User: The target is the nucleoid-associated protein Thi970DRAFT_02322 from Thiorhodovibrio: MIEDLDKILTIAGRMQTEMPALKEKLAATDFTAEAGGGAVSATVNGKLGIVDLKIAEQIRNDPTTDYDLLETLIKAAISAAQAQAADAAAKAMKELTGGMDIAEG

The starting binder is a nanobody: QVKLQESGGGLVQPGESLTLSCAVSVRLSSISTVGWYRQAPGKQREMVASITRKGKTKYLDSVKGRFTVSRDNTKNTVKLQMNSLKPEDTAIYYCNAMDLTLESYAKYWGQGTQVTVSS

The predicted pose of the binder on its target:
């Protein structure tokens, strides 16, 4: 009982002191994914902001490129990069809380 | 591997018509864009016409209104109808396929077929 309360207070203290630094570190971390065998590359940060989007030169310069398909590939690359970022954020939060789910959430 | 085989080239007089055909070795409905390029002696290869899976077409400005690209997914063929041919249209014509999917990108070329419009 008192040991459980001490663990909760310790985790709460760590969250209050370490959460701002974790958010800053995630915002500074980039995650990159590709679609179309490298036709599109998207980079997002840990706050899911899009940092970069690149379309391969051979796709950009090809007059036969199907732009409807290219839009689909762009969405796929961004979604995949965001999934990587979300996974990294979830792992960092789990490590910070010692594996405990966040009660506020 | 996608294989492309052109046919229908030949020698014609100015103002005549030709139809080029391209047989595709896989289901054409799985290919994102198919079309035609040409290369005249001493010139760079240039896109002539293309058609996407959804039927959207593009044409080189100098052939608009004279050339028509089409695809027949049932017969796995791509056609280029060339009307009002001019000596400037003389070139080797290549069938081209762009296979762009979520996972991969590749381009395929045929061997080419000669079109000669006499002067």
């Amino acid at each position: 009982m008192i040991e459980d309360l001490d663990k909760i207070l310790t985790i709460a203290g760590r969250m209050q002191t370490e959460m701002p630094a974790l958010k800053e570190k995630l915002a500074a971390t980039d995650f990159t994914a590709e679609a179309g065998g490298g036709a599109v590359s998207a980079t997002v940060n840990g706050k899911l902001g899009i940092v970069d989007l690149k379309i391969a030169e051979q796709i950009r310069n090809d007059p036969t490129t199907d732009y409807d398909l290219l839009e689909t590939l762009i969405k796929a690359a961004i979604s995949a990069a965001q999934a990587q970022a979300a996974d990294a954020a979830a792992k960092a939060m789990k490590e910070l809380t010692g594996g405990m789910d966040i009660a506020e959430g | 591997q996608v294989k492309l085989q052109e046919s229908g080239g030949g020698l014609v007089q100015p103002g005549e018509s030709l139809t080029l055909s391209c047989a595709v070795s896989v289901r054409l409905s799985s290919i994102s864009t198919v079309g035609w390029y040409r290369q005249a002696p001493g010139k760079q290869r240039e896109m002539v016409a293309s058609i996407t899976r959804k039927g959207k077409t593009k044409y080189l400005d100098s052939v608009k209104g004279r050339f028509t690209v089409s695809r027949d997914n049932t017969k796995n063929t791509v056609k280029l109808q060339m009307n009002s041919l001019k000596p400037e249209d003389t070139a080797i014509y290549y069938c081209n396929a762009m296979d762009l999917t979520l996972e991969s990108y590749a381009k395929y070329w045929g061997q080419g077929t000669q079109v000669t419009v006499s002067s």

Where do they meet?

Model: The site includes the target's loops at Gly36 to Gly37 and Asp62 to Asp66, and the hydrophobic helix residues Ile59, Leu69 and Leu73. The binder's third variable loop, CDR3, reaches across these, while CDR1, CDR2 and the framework gather around target Pro63, Thr64 and Asp66. Numbering is sequential along each chain, not by an antibody scheme. Every structure and binding effect here is computed rather than measured.

User: Suppose the binder gets methionine 98 to glutamine and serine 104 to arginine. What happens to binding?

Model: It likely improves, and both replacements are carried forward. In CDR3, Met98 rests against target Asp62 and Thr65, whereas glutamine's amide hydrogen-bonds to these polar residues. Position 104 only grazes target Gly36 and Gly37, before and after. The new bonds offer a possible explanation, but this variant cannot separate the two replacements.

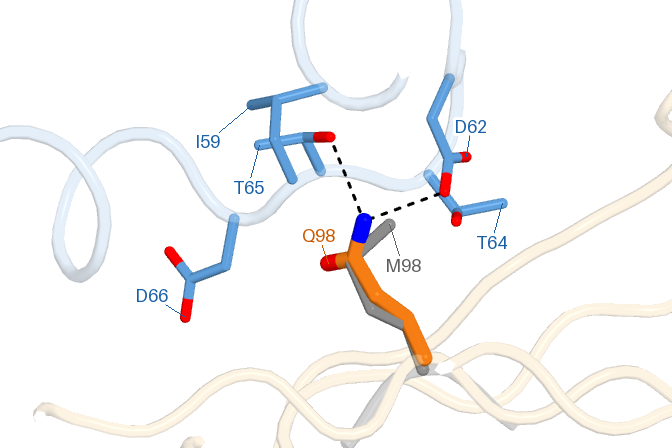
Methionine 98 to glutamine near target Asp62 and Thr65, with the old side chain gray, the new one orange and target residues blue. The close-ups each come from a single predicted structure, whose polar contacts are dashed; the text goes by what most predictions agree on, which may be fewer bonds.

User: Tighter or looser binding after glycine 35 to phenylalanine and leucine 102 to tyrosine?

Model: Much looser, by prediction. Gly35 in CDR1 lies at the fringe of target Thr64, while Leu102 in CDR3 pairs its backbone with target Gly36 and leans on Leu73. The variant has no reliable placement, so crowding by the added rings is only a guess.

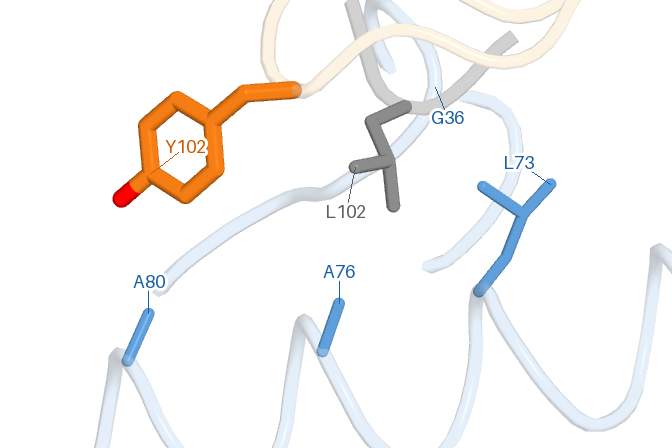
Leucine 102 to tyrosine, with target Gly36, Leu73 and Ala76.

User: Is complex formation favoured or disfavoured by tyrosine 105 to threonine and lysine 107 to methionine?

Model: Strongly disfavoured, in the model. Tyr105 in CDR3 lies against target Gln58 and Ile59; threonine keeps Ile59 and hydrogen-bonds to the target's Gly36 backbone. Uncharged Met107 cannot keep lysine's salt bridge to target Asp62. The new bonds apparently fail to make up for losing the ring, the charge or both.

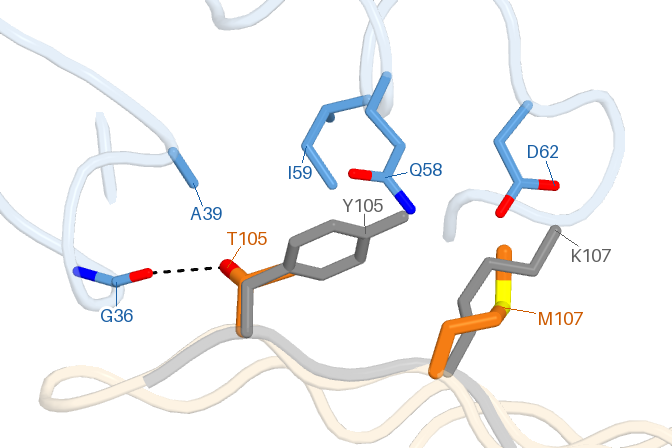
Tyrosine 105 to threonine and lysine 107 to methionine, with target Gly36, Gln58, Ile59 and Asp62.

User: How does leucine 100 to tyrosine compare with the best design so far?

Model: It probably underperforms by a wide margin. Leu100 in CDR3 nestles among target Ile59, Leu69 and Leu73. With tyrosine there is no dependable binding arrangement, suggesting that this hydrophobic patch suits leucine better than a larger ring with a polar tip.

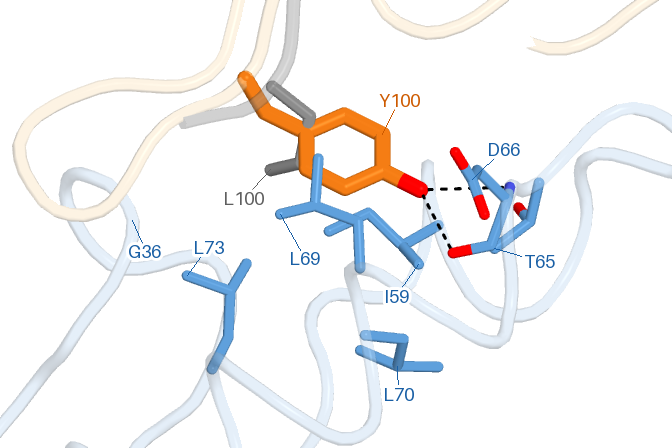
Leucine 100 to tyrosine, with target Ile59, Leu69 and Leu73.

User: What is the impact of threonine 52 to isoleucine and asparagine 96 to serine on binding strength?

Model: Predicted strength increases, making this the best design so far. Position 52 in CDR2 touches target Asp66 either way, and position 96 in CDR3 goes from brushing target Thr64 to having no consistent contact. Elsewhere, binder Gln98 gains packing against target Thr65, and binder Lys107 a hydrogen bond to Thr64. The benefit may be indirect, and neither replacement can claim it alone.

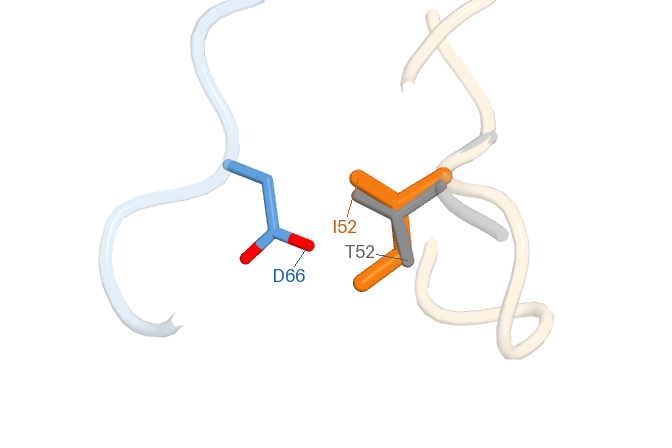
Threonine 52 to isoleucine, with target Asp66.

User: Suppose glutamine 98 to asparagine and leucine 100 to tyrosine go in together. What happens?

Model: Binding probably weakens sharply. The shorter Asn98 still bonds to target Asp62 but trades Thr65 for Thr64. Tyr100 touches target Ile59 and Leu69 and bonds to Asp62, yet both it and binder Leu102 lose target Leu73. That lost hydrophobic contact may contribute.

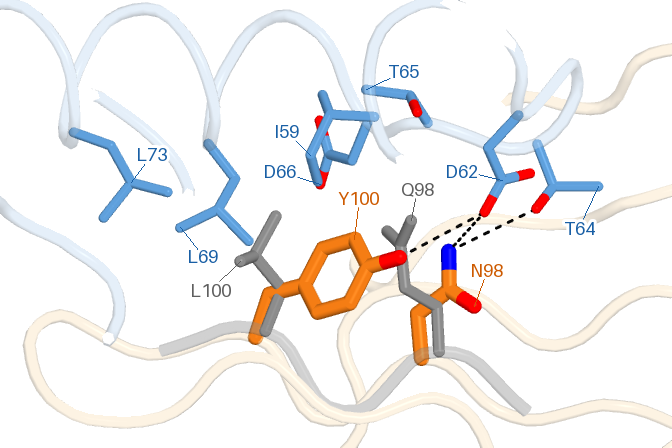
Glutamine 98 to asparagine and leucine 100 to tyrosine, with target Asp62, Thr64, Leu69 and Leu73.

User: Tighter or looser after reverting glutamine 98 to methionine?

Model: Neither, really, in the prediction, so Gln98 stays. Methionine replaces the hydrogen bonds to target Asp62 and Thr65 with packing, and binder Lys107 loses its bond to target Thr64. Those bonds seem dispensable here, which cautions against crediting glutamine alone for the first variant's gain.

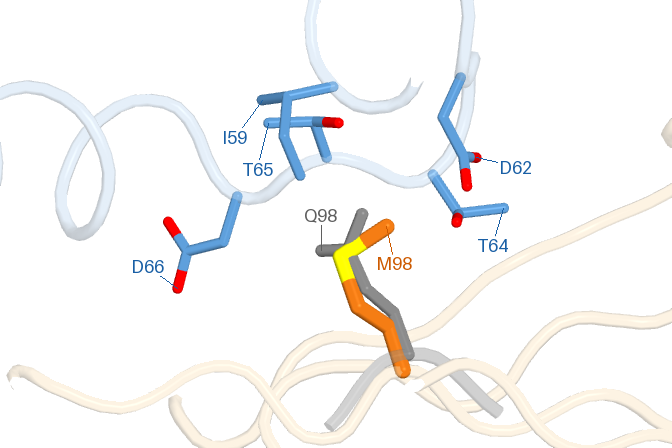
Glutamine 98 to methionine, with target Asp62, Thr64 and Thr65.

User: Does leucine 100 to glutamate favour or disfavour the complex?

Model: It is expected to disfavour it heavily. Leucine covers target Ile59, Leu69 and Leu73, whereas the glutamate variant cannot be placed with confidence. Burying a negative charge on that oily surface is plausibly costly.

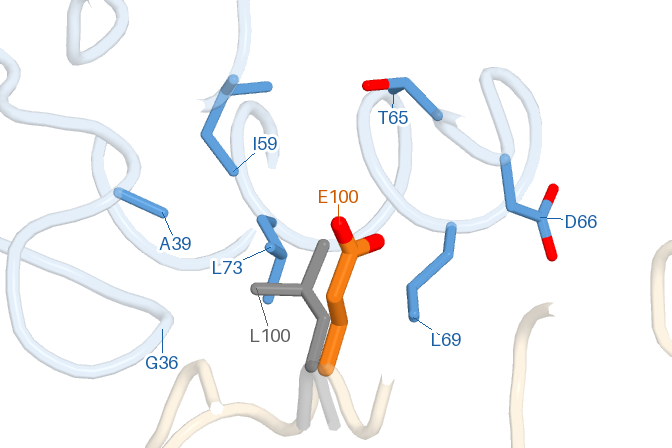
Leucine 100 to glutamate, with target Ile59, Leu69 and Leu73.

User: Evaluate isoleucine 52 to lysine with lysine 58 to threonine against the best design so far.

Model: This variant probably underperforms. Lys52 touches target Asp66 as isoleucine does, forming no salt bridge despite its charge. Also in CDR2, Lys58 hydrogen-bonds to the target backbone at Pro63 and Thr65, while the short threonine makes no lasting contact. Lost reach is a reasonable explanation, though it is not tested alone.

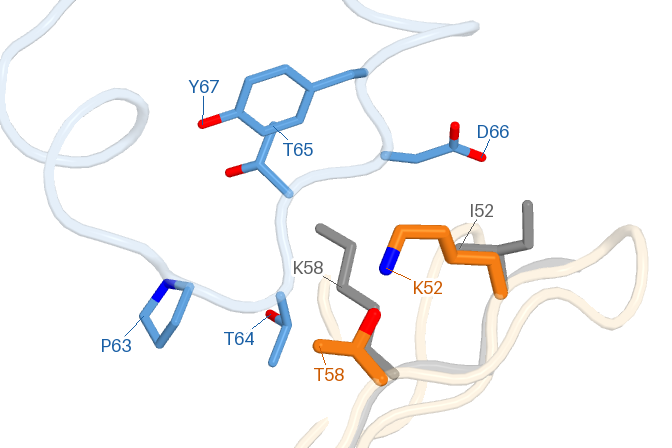
Isoleucine 52 to lysine and lysine 58 to threonine, with target Pro63, Thr65 and Asp66.

User: Identify the impact of leucine 102 to isoleucine and arginine 104 to leucine.

Model: Computed binding strength decreases greatly. Ile102 keeps the backbone bond to target Gly36 and the contact with Leu73, position 104 still only skims the target's glycines, and binder Tyr105 even gains a backbone bond to Gly36. The contacts do not explain this loss.

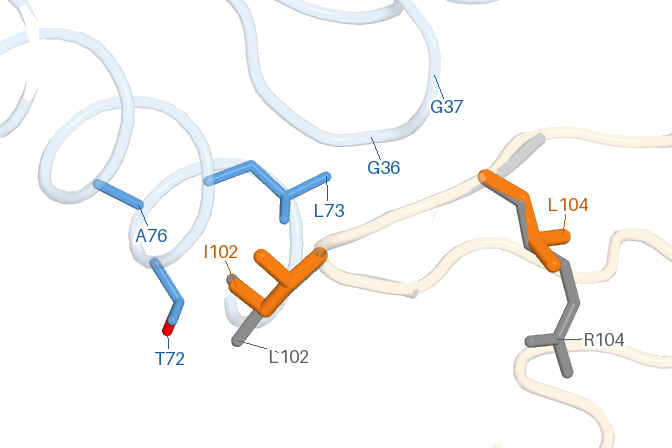
Leucine 102 to isoleucine and arginine 104 to leucine, with target Gly36, Gly37 and Leu73.

User: Suppose the replacement is threonine 33 to serine. What happens to binding?

Model: It likely improves, and Ser33 joins the best design so far. This CDR1 residue keeps its packing on target Thr64 and its bond to that residue's backbone, and adds a hydrogen bond to the side chain. Shedding a methyl group may let the hydroxyl orient better, apparently outweighing binder Lys58's lost bond to target Thr65.

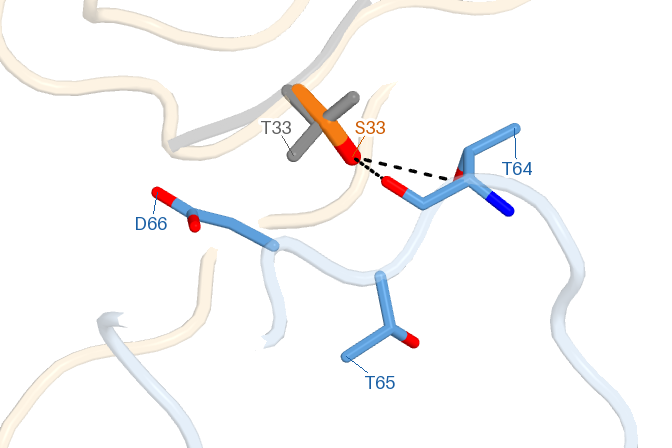
Threonine 33 to serine, with target Thr64, Thr65 and Asp66.

User: Tighter or looser with isoleucine 52 to arginine and glutamine 98 to histidine?

Model: Far looser, as modelled. Arg52 adds a salt bridge to target Asp66, while His98 keeps a hydrogen bond to target Asp62 but now only rests against Thr65. Since methionine manages without bonding there, the contacts leave the drop unexplained. A rigid ring at 98 or a bulky arginine at 52 may fit poorly.

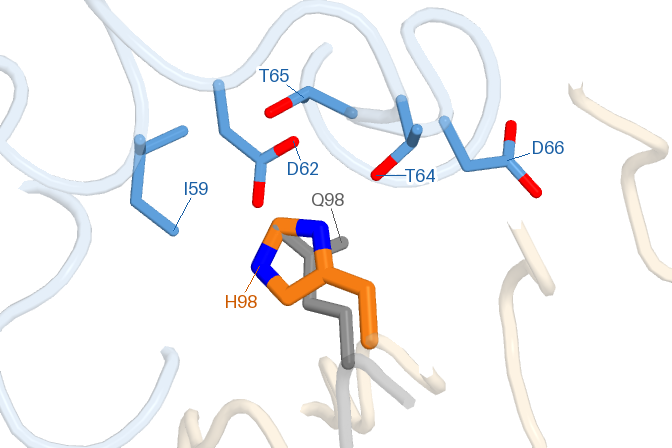
Glutamine 98 to histidine, with target Asp62 and Thr65.

User: Is complex formation favoured or disfavoured by glutamine 98 to serine?

Model: Disfavoured, according to the prediction. Serine bonds to target Asp62 but loses Thr65. Binder Tyr37 gains contact with target Pro63, and binder Tyr105 gains bonds to Gly36 and Asp62, without compensating. As glutamine and methionine both serve, length may matter more here than polarity.

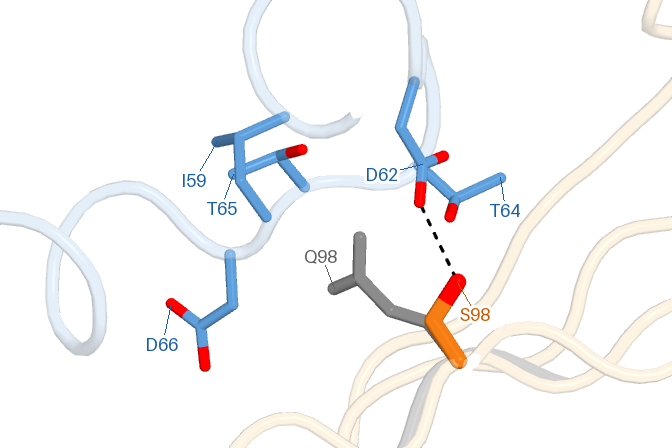
Glutamine 98 to serine, with target Asp62 and Thr65.

User: How do leucine 100 to glutamate and leucine 102 to phenylalanine fare against the best design so far?

Model: They probably fall far short. Both leucines normally touch target Leu73, with Leu100 also covering Ile59 and Leu69, and no trustworthy complex emerges without them. Glutamate at 100 is already damaging alone, so this says little about phenylalanine.

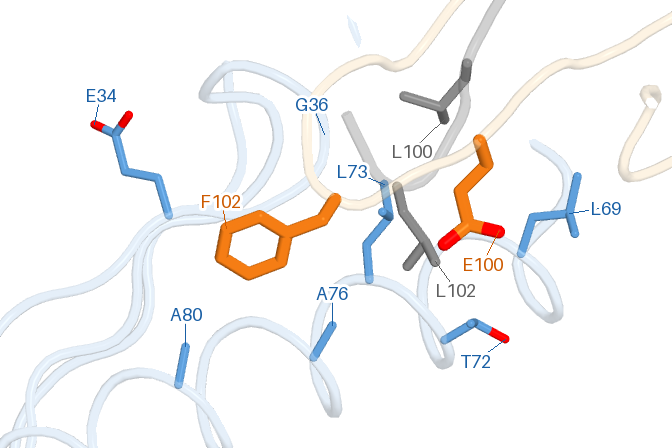
Leucine 100 to glutamate and leucine 102 to phenylalanine, with target Gly36, Leu69 and Leu73.

User: What do lysine 58 to leucine and tyrosine 105 to histidine do to binding strength?

Model: It is predicted to fall steeply. The binder sits differently: its residue 58 leaves the target's Pro63 backbone for Ala39, Gln58 and Ile59, while its residue 105 moves from target Gln58 and Ile59 to Ala76 and Ala80. Either original residue, or both, may help set the orientation.

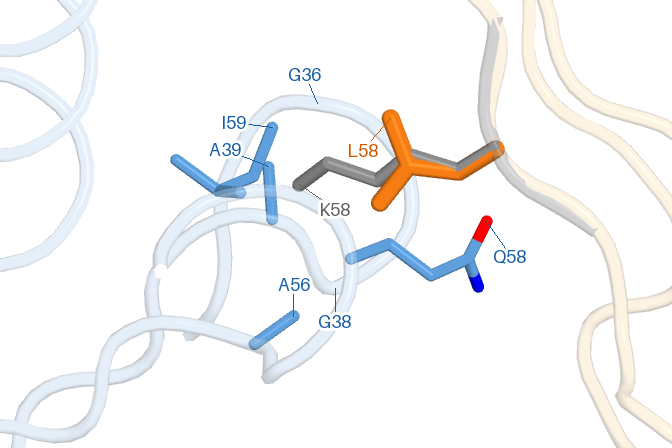
Lysine 58 to leucine, with the old binder overlaid on the new pose beside target Ala39, Gln58 and Ile59.

User: Suppose glutamine 98 to leucine comes with leucine 100 to phenylalanine. What follows?

Model: Binding probably weakens a great deal. Leu98 loses the hydrogen bonds to target Asp62 and Thr65 and hardly reaches that loop. Phe100 keeps leucine's partners and adds target Ala39 and Leu70. Broader hydrophobic contact evidently guarantees nothing, though either replacement could be responsible.

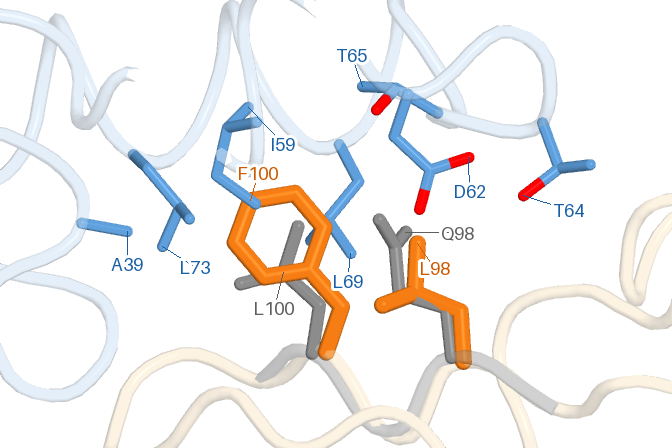
Glutamine 98 to leucine and leucine 100 to phenylalanine, with target Ala39, Ile59, Asp62 and Thr65.

User: Which design comes out best overall?

Model: The one combining threonine 33 to serine, threonine 52 to isoleucine, asparagine 96 to serine, methionine 98 to glutamine and serine 104 to arginine: QVKLQESGGGLVQPGESLTLSCAVSVRLSSISSVGWYRQAPGKQREMVASIIRKGKTKYLDSVKGRFTVSRDNTKNTVKLQMNSLKPEDTAIYYCSAQDLTLERYAKYWGQGTQVTVSS

Its predicted binding is far better than the starting design's, with moderate confidence in the modelled interface.

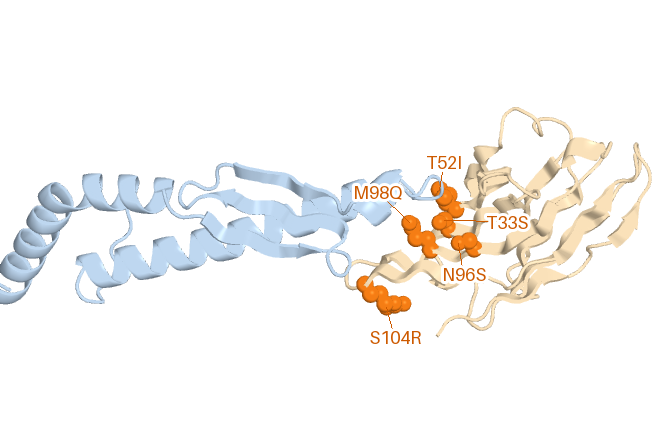
The whole final complex, with the target pale blue, the binder pale orange and side chains that differ from the start as orange spheres.

User: What does this target want from a binder?

Model: The predictions favour leucine at binder position 100, against target Ile59, Leu69 and Leu73. Along the target's Asp62 to Asp66 loop, they favour a small hydroxyl side chain at 33 and a long, flexible one, glutamine or methionine, at 98.

Evidence from paired replacements, which is less specific, supports keeping binder Leu102 on target Leu73, Tyr105 on target Gln58 and Ile59, Lys107 at target Asp62 and Lys58 at the target's Pro63 backbone, along with binder Ile52, Ser96 and Arg104. The best design also retains the backbone pairing of its residues 102 and 103 with target Gly36 and Gly37.

The predictions argue against glutamate or tyrosine at 100, against shortening 98 to serine, and against trading established contacts for an extra hydrogen bond or salt bridge without checking the overall fit.